# Fitting a Minibinder to a SnoaL-like Domain

A surface that mixes greasy side chains with charged ones poses a double problem: a binder must cover the nonpolar groups without stranding the polar groups it shields from water. The site on this SnoaL-like domain-containing protein from Bacteroidota is such a surface, with aromatic rings and methionines beside glutamates, lysine and exposed backbone.

Target sequence: MNTQQVANRLVELCRQGENMQALKELYAQDIVSKEMPGSPNEVTSGIDAVIKKSEDWYASVEEYHGGEISEPVVAENHFSCTMKMDCTFKEQGRMQIEEVCVYKVNDGKITEEQFFYSMPN

Starting minibinder, 92 residues: EFTEEDYNSPGFRAARLEVARQLRENPKARQAVAKENLGDKAGEPFIYRVFMQQLGRALDDDLEVLIRLAKRLGLSPEEFVAAQARVVARAQ

This is the structural model for those sequences.
Amino acid sequence: MNTQQVANRLVELCRQGENMQALKELYAQDIVSKEMPGSPNEVTSGIDAVIKKSEDWYASVEEYHGGEISEPVVAENHFSCTMKMDCTFKEQGRMQIEEVCVYKVNDGKITEEQFFYSMPN
Amino acid sequence: EFTEEDYNSPGFRAARLEVARQLRENPKARQAVAKENLGDKAGEPFIYRVFMQQLGRALDDDLEVLIRLAKRLGLSPEEFVAAQARVVARAQ
Repeated sequence: MNTQQVANRLVELCRQGENMQALKELYAQDIVSKEMPGSPNEVTSGIDAVIKKSEDWYASVEEYHGGEISEPVVAENHFSCTMKMDCTFKEQGRMQIEEVCVYKVNDGKITEEQFFYSMPN
Repeated sequence: EFTEEDYNSPGFRAARLEVARQLRENPKARQAVAKENLGDKAGEPFIYRVFMQQLGRALDDDLEVLIRLAKRLGLSPEEFVAAQARVVARAQ
């Protein structure tokens, strides 16, 4: 799969709520997942650790109310999209969350992801 | 009790925005504030992400979020902002 095909498949699976399947199908074994600079656990390496990171996310959510994922934007071996979510978190209450997701693709697999979101400013 | 007028008073607005500025500029301050508010969960990337977005809104323009964050710590909105200011000052 080329980068455009990977991007389209990721967005398709995420729109269907198949986020764990996206990790299994599209992510490289040596995936690197990055939060914004200066975050605790800024870098998470390896598919097992990234799966755990996702599982901790789902464990923190009490109820999913809906969301939107943009069409992907592709440039050579990178693509990006925005993701919006309206969730009730078990300990934080109901929040609307919005982020930019950036992905690097190599040999038909996502090898790097990074998330960007609002911080205190 | 604590009203939108109180939230937008010049002194309180200045205090909120100064905390936000220091958090924007200092990763160590962000980690310290996250630890103060989330304890052991401050190291969980998605919980941290959610908290930082909530804190950003609370300090910028959302009194309801500020009240919720303050209530989790047993604080008034004023006490909450003052507490974060002290945490940030200590992290420098």

All structures and changes in binding described here come from computation, not experiment. Each mutant is built from and compared with the reference, the best design so far. Residues belong to the binder unless identified as the target's.

## 1. F51H

F51H is computed to be favorable. In helix 4, which lies along the site, F51 has no steady partner, whereas H51 grazes target Q92. The backbone of I47 also gains a hydrogen bond to that glutamine, although bonds to target G38 and N41 disappear. A polar ring may suit this neighborhood, but so light a contact explains little. H51 is carried forward.

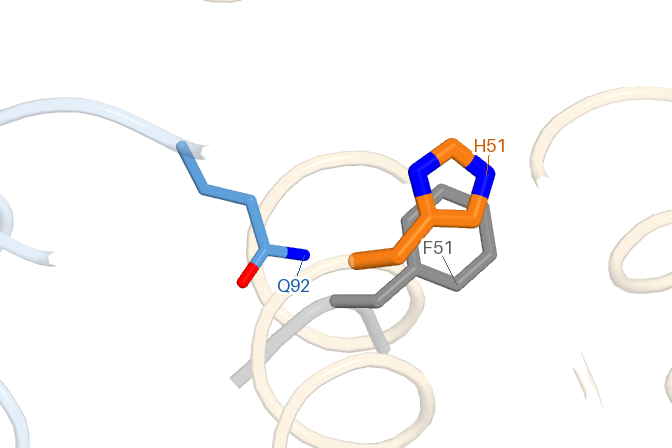
F51H beside target Q92, with the old side chain gray, the new one orange and the target blue. In every panel, a dashed line is a polar contact in that particular model; only those that persist from model to model count as bonds in the text.

## 2. F46R+Q53R

With F46R+Q53R, predicted affinity falls sharply. In helix 4, F46 rests against target K53, D56 and W57, but R46 keeps only the tryptophan. R53 retains target M95 and loses target Y117. Neither arginine forms a salt bridge, so the pair may sacrifice packing while introducing uncompensated charge. The reference stands.

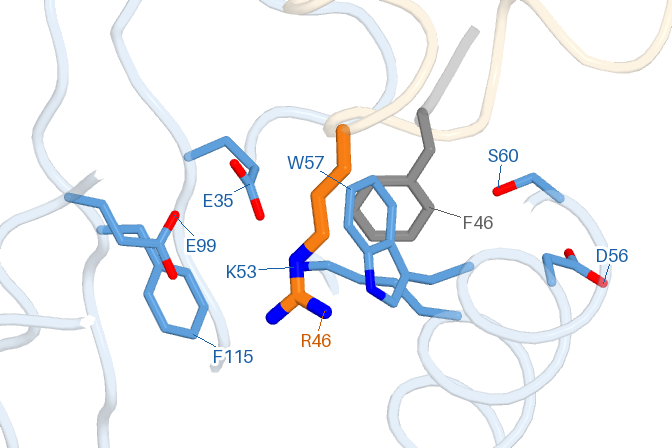
F46R among target residues including K53, D56 and W57.

## 3. R30A+E44N+F46R

R30A+E44N+F46R ranks higher than the reference. The binder shifts, and this time R46 forms salt bridges with target E35 and E99 and lies against target W57 and F115, despite the nearby positive charge of target K53. Loop residue N44 gains a hydrogen bond to that lysine's backbone, while A30 in helix 3 gives up one to target P37.

Comparison with mutant 2 suggests that arginine suits position 46 when it can reach a carboxylate, though no mutation is isolated here. All three enter the reference.

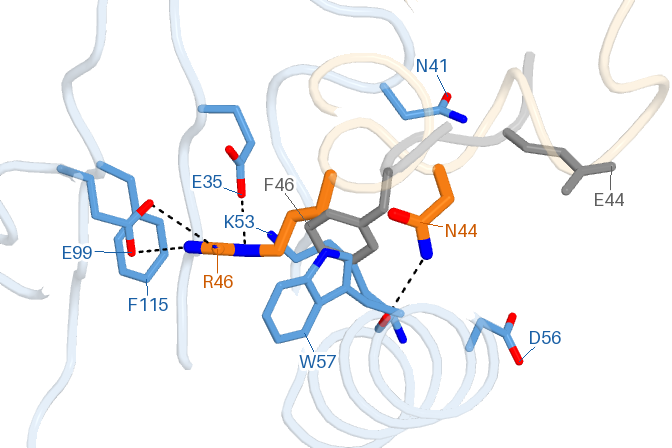
F46R and E44N near target E35, K53, W57, E99 and F115.

## 4. N44S+Q54I

N44S+Q54I is predicted to destabilize the complex greatly. The shorter S44 loses the hydrogen bond to target K53 and only brushes target D56. In helix 4, I54 still touches target Q92 and M95, but its hydrocarbon side chain cannot replace glutamine's hydrogen bonds to the backbone of target Q92 and R94. Either polar loss could be responsible, and neither mutation is kept.

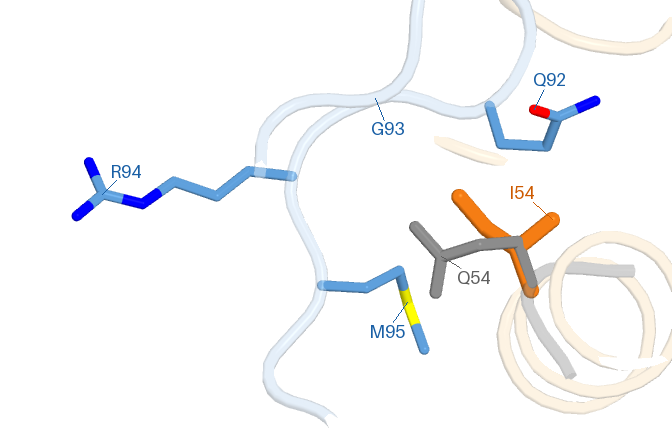
Q54I beside target Q92, G93, R94 and M95.

## 5. Q31K+K41P

Predicted affinity rises with Q31K+K41P. In helix 3, K31 preserves the hydrogen bond to the backbone of target G38 and adds packing against target P40. Loop position 41 has no steady contact before or after, although proline may help by stiffening the chain. Elsewhere, L38 meets target E91 and H51 hydrogen-bonds to target Q92. The contributions cannot be separated, and both mutations join the reference.

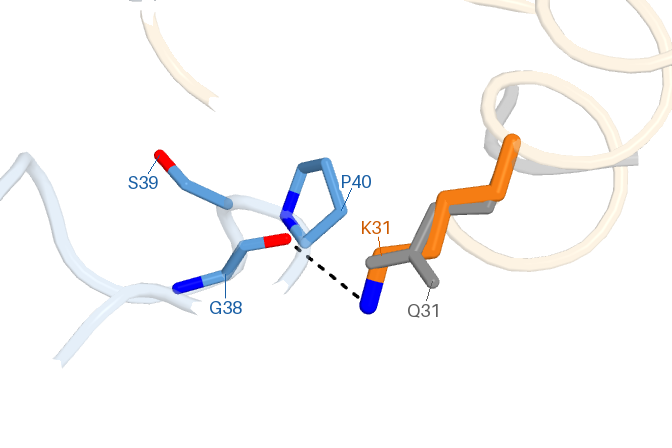
Q31K alongside target G38, S39 and P40.

## 6. L38Y+G43R+R49V

L38Y+G43R+R49V ranks far lower. The mutant cannot be placed reliably, so only the old contacts offer clues. L38 touches target E91, and the G43 backbone hydrogen-bonds to target N41. R49, in helix 4, pairs with target E99, bonds to the backbone of target E98 and leans on target Y117. Valine cannot supply those polar interactions, and the other, bulkier replacements may crowd their surroundings. The reference is unchanged.

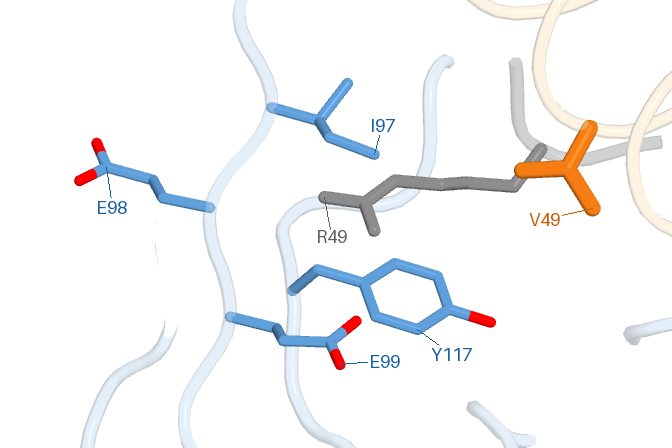
R49V, laid onto the reference pose, near target E98, E99 and Y117.

## 7. R46M+Q53M

R46M+Q53M is computed to be strongly unfavorable. M46 still contacts target W57 but loses target F115 and the salt bridge to target E35. M53 trades a hydrogen bond to the backbone of target S118 and contact with target P120 for packing against target M95 and I97. Nonpolar contact apparently fails to repay the lost interactions, and the pair is dropped.

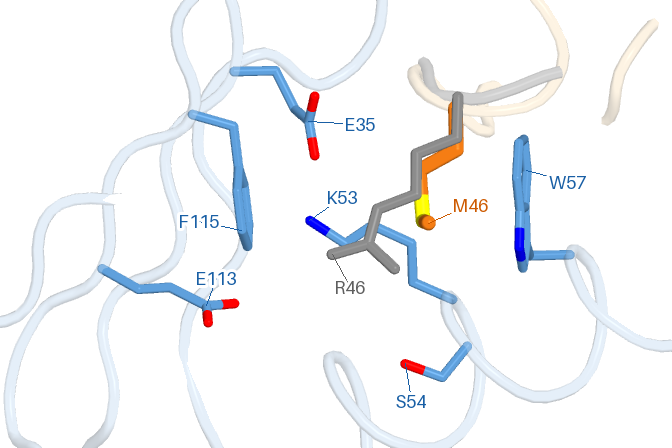
R46M near target E35, K53, W57 and F115.

## 8. R49E

Predicted affinity decreases steeply with R49E, and no dependable arrangement of the complex emerges. The mutation puts a negative charge where arginine pairs with target E99, plausibly turning attraction into repulsion. Because it is made alone, it shows that the prediction is sensitive to position 49 itself. R49 stays.

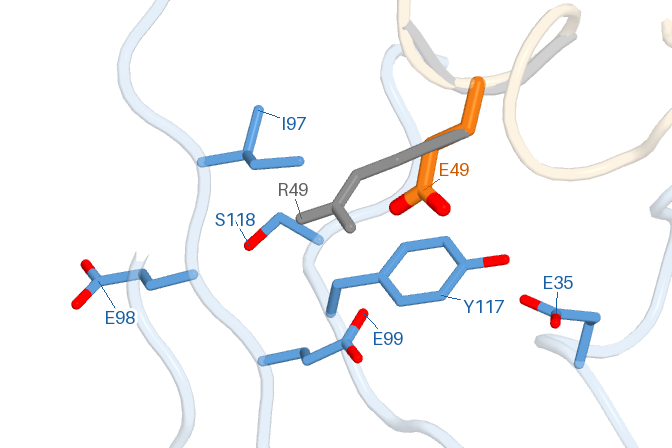
R49E, laid onto the reference pose, near target E35, E98, E99 and Y117.

## 9. G43D+H51F+R72Q

G43D+H51F+R72Q ranks far below the reference, and its placement is uncertain. Phenylalanine cannot make the hydrogen bond from H51 to target Q92, and glutamine lacks the charge that pairs R72, in helix 5, with target E91. Aspartate may also strain the loop where G43 meets target N41. Any of these could contribute, and none is retained.

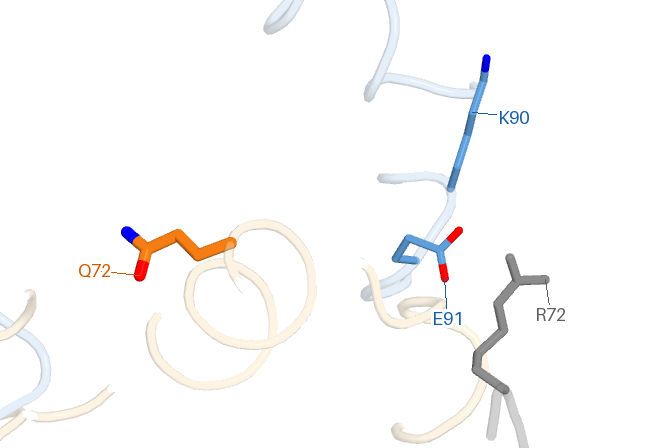
R72Q, laid onto the reference pose, beside target K90 and E91.

## 10. K31V+R46W+V50W

For K31V+R46W+V50W, predicted affinity falls markedly. V31 keeps contact with target P40 but loses the bond to target G38. W46 reaches target W57, I97, E98 and Y117, with no salt bridge. In helix 4, V50 nestles against target W57, F89, Q92 and M95, whereas W50 loses the aromatic partners. The binder shifts, suggesting that the large rings do not fit the earlier arrangement. The reference stands.

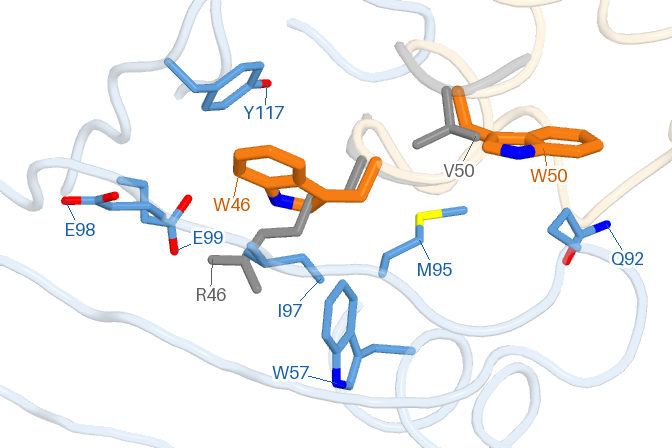
R46W and V50W, with the old binder laid onto the new pose, near target W57, Q92, M95 and Y117.

## 11. N44Y

N44Y is predicted to destabilize the complex severely. The small amide of N44 bonds to the backbone of target K53, a geometry that a long phenolic side chain probably cannot reproduce. The mutant's own contacts are too uncertain to confirm this, but the bond also disappears with serine in mutant 4. N44 remains.

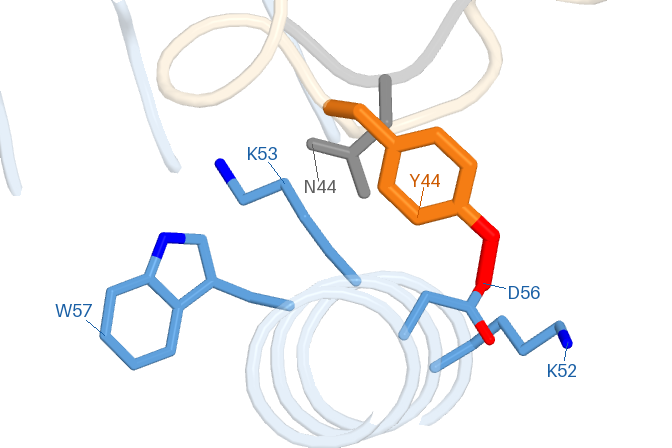
N44Y beside target K52, K53, D56 and W57.

## 12. L23K

L23K ranks much lower and yields no trustworthy placement. L23, in helix 2, only skims target N121, so interface contacts do not explain the result. Leucine may instead support the binder's own fold, and it is retained.

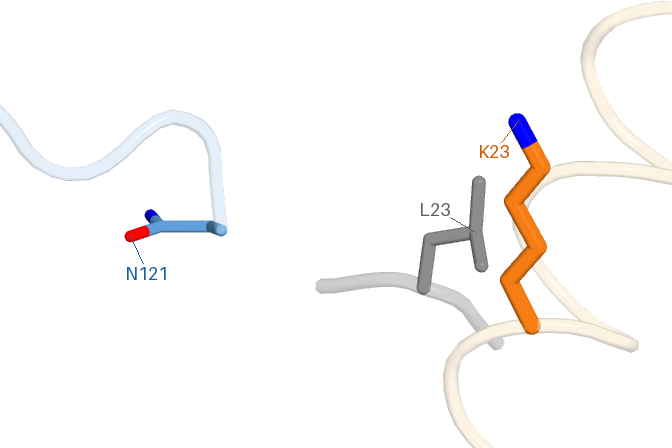
L23K, laid onto the reference pose, near target N121.

## 13. R46L+R72L

R46L+R72L is computed to be highly unfavorable. The new geometry is unresolved, but leucine can replace neither the salt bridge from R46 to target E35 nor that from R72 to target E91. Lost charge pairing is a likely cause, with each position's share unknown. Both arginines stay.

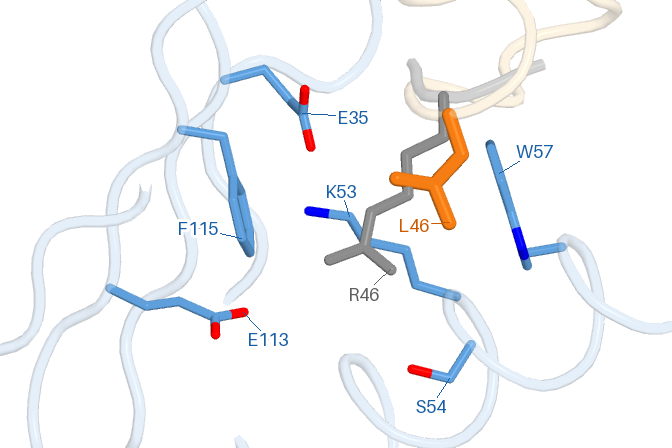
R46L among target residues including E35, W57 and F115.

## 14. K31I

With K31I, predicted affinity decreases greatly, and the binder has no well-defined position. Both glutamine and lysine at 31 can hydrogen-bond to the backbone of target G38. Isoleucine, like valine in mutant 10, is branched and has no side-chain donor, which suggests a need for reach and a polar tip. K31 is kept.

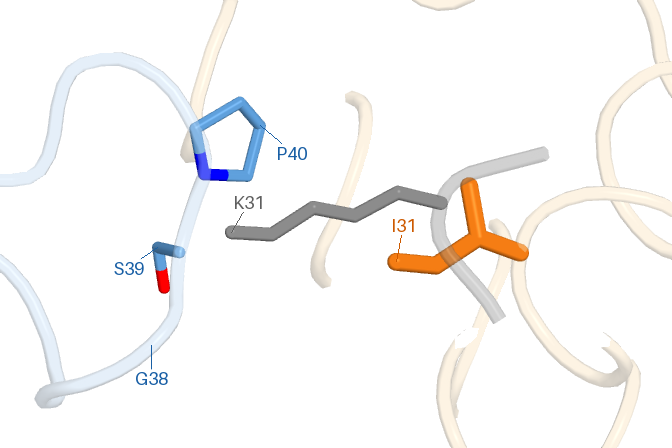
K31I alongside target G38, S39 and P40.

## 15. R49V+M52S+R68E

R49V+M52S+R68E ranks far lower, with no reliable model of the complex. Valine again removes the charge facing target E99. Serine shortens the helix 4 side chain that covers target P120, and glutamate reverses the charge where helix 5 touches target G93. The result fits an important role for R49 without isolating it, and the mutant is set aside.

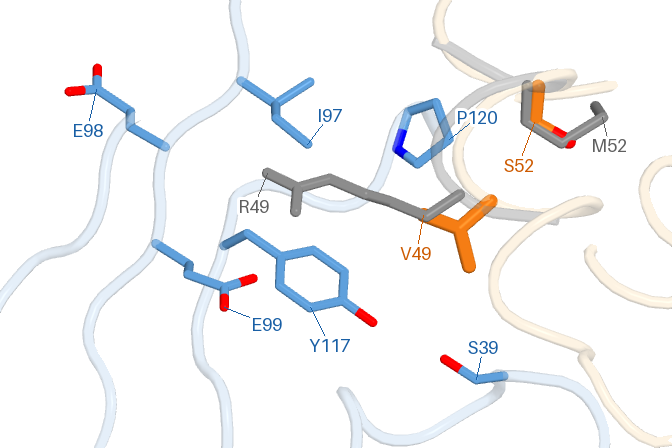
R49V and M52S, laid onto the reference pose, near target E99, Y117 and P120.

## 16. R46H+R49K+R68K

Predicted affinity falls steeply with R46H+R49K+R68K. In a shifted complex, H46 bonds to the backbone of target K53 and touches target D56 and W57, but has no salt bridge. K49 pairs with target E35 and E99 yet loses the backbone bond to target E98. K68 leaves target G93 and scarcely reaches target R94. Arginine's length and hydrogen-bonding geometry may matter beyond its charge, though at which position is unclear. The reference holds.

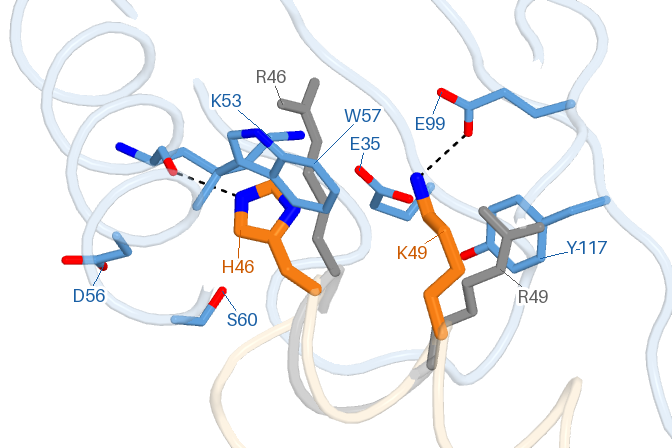
R46H and R49K near target E35, K53, W57, E99 and Y117.

## 17. Q54G

Q54G is computed to be very unfavorable. Glycine gives up the hydrogen bonds to the backbone of target Q92 and R94 and the packing against target M95, leaving only faint contact with target Q92. Its flexibility may also weaken helix 4. Isoleucine loses the same bonds in mutant 4, consistent with a role for the amide. Q54 stays.

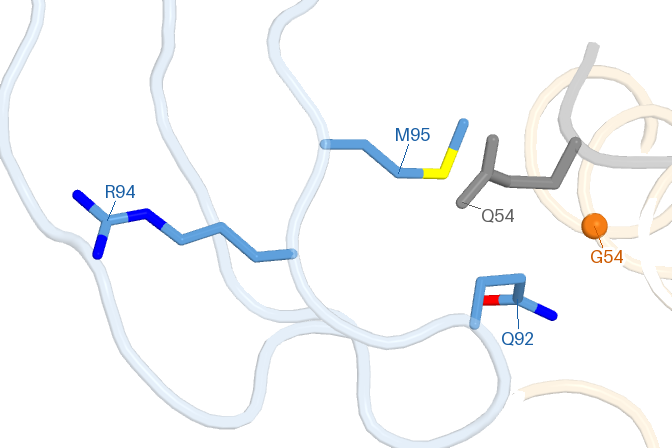
Q54G beside target Q92, R94 and M95.

## What the predictions favor

The best design is mutant 5, which carries R30A+Q31K+K41P+E44N+F46R+F51H. It ranks far higher than the start, and its interface is predicted with confidence.

Final sequence: EFTEEDYNSPGFRAARLEVARQLRENPKAAKAVAKENLGDPAGNPRIYRVHMQQLGRALDDDLEVLIRLAKRLGLSPEEFVAAQARVVARAQ

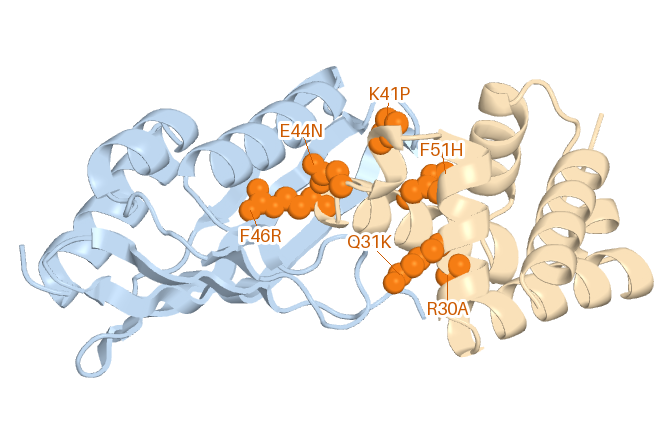
The final complex, with the target pale blue, the binder pale orange and the side chains that differ from the start as orange spheres.

The predictions favor an interface carried by helix 4, with polar partners around compact nonpolar packing. Arginines at 46 and 49 pair with target E35 and E99 while lying against aromatic rings. A small hydrophobic residue at 50 fits against target W57, F89 and M95, and glutamines at 53 and 54 bond to exposed target backbone. Around these, the preferred design has a long hydrogen-bond donor at 31, asparagine at 44, histidine at 51 and arginine at 72 facing target E91.

Single mutations support L23, K31, N44, R49, H51 and Q54 most directly; the other preferences rest on combined mutations. The predictions argue against negative charge at 49, lysine at 23, tryptophans together at 46 and 50, and exchanging the polar side chains that bond to the target for purely hydrophobic ones.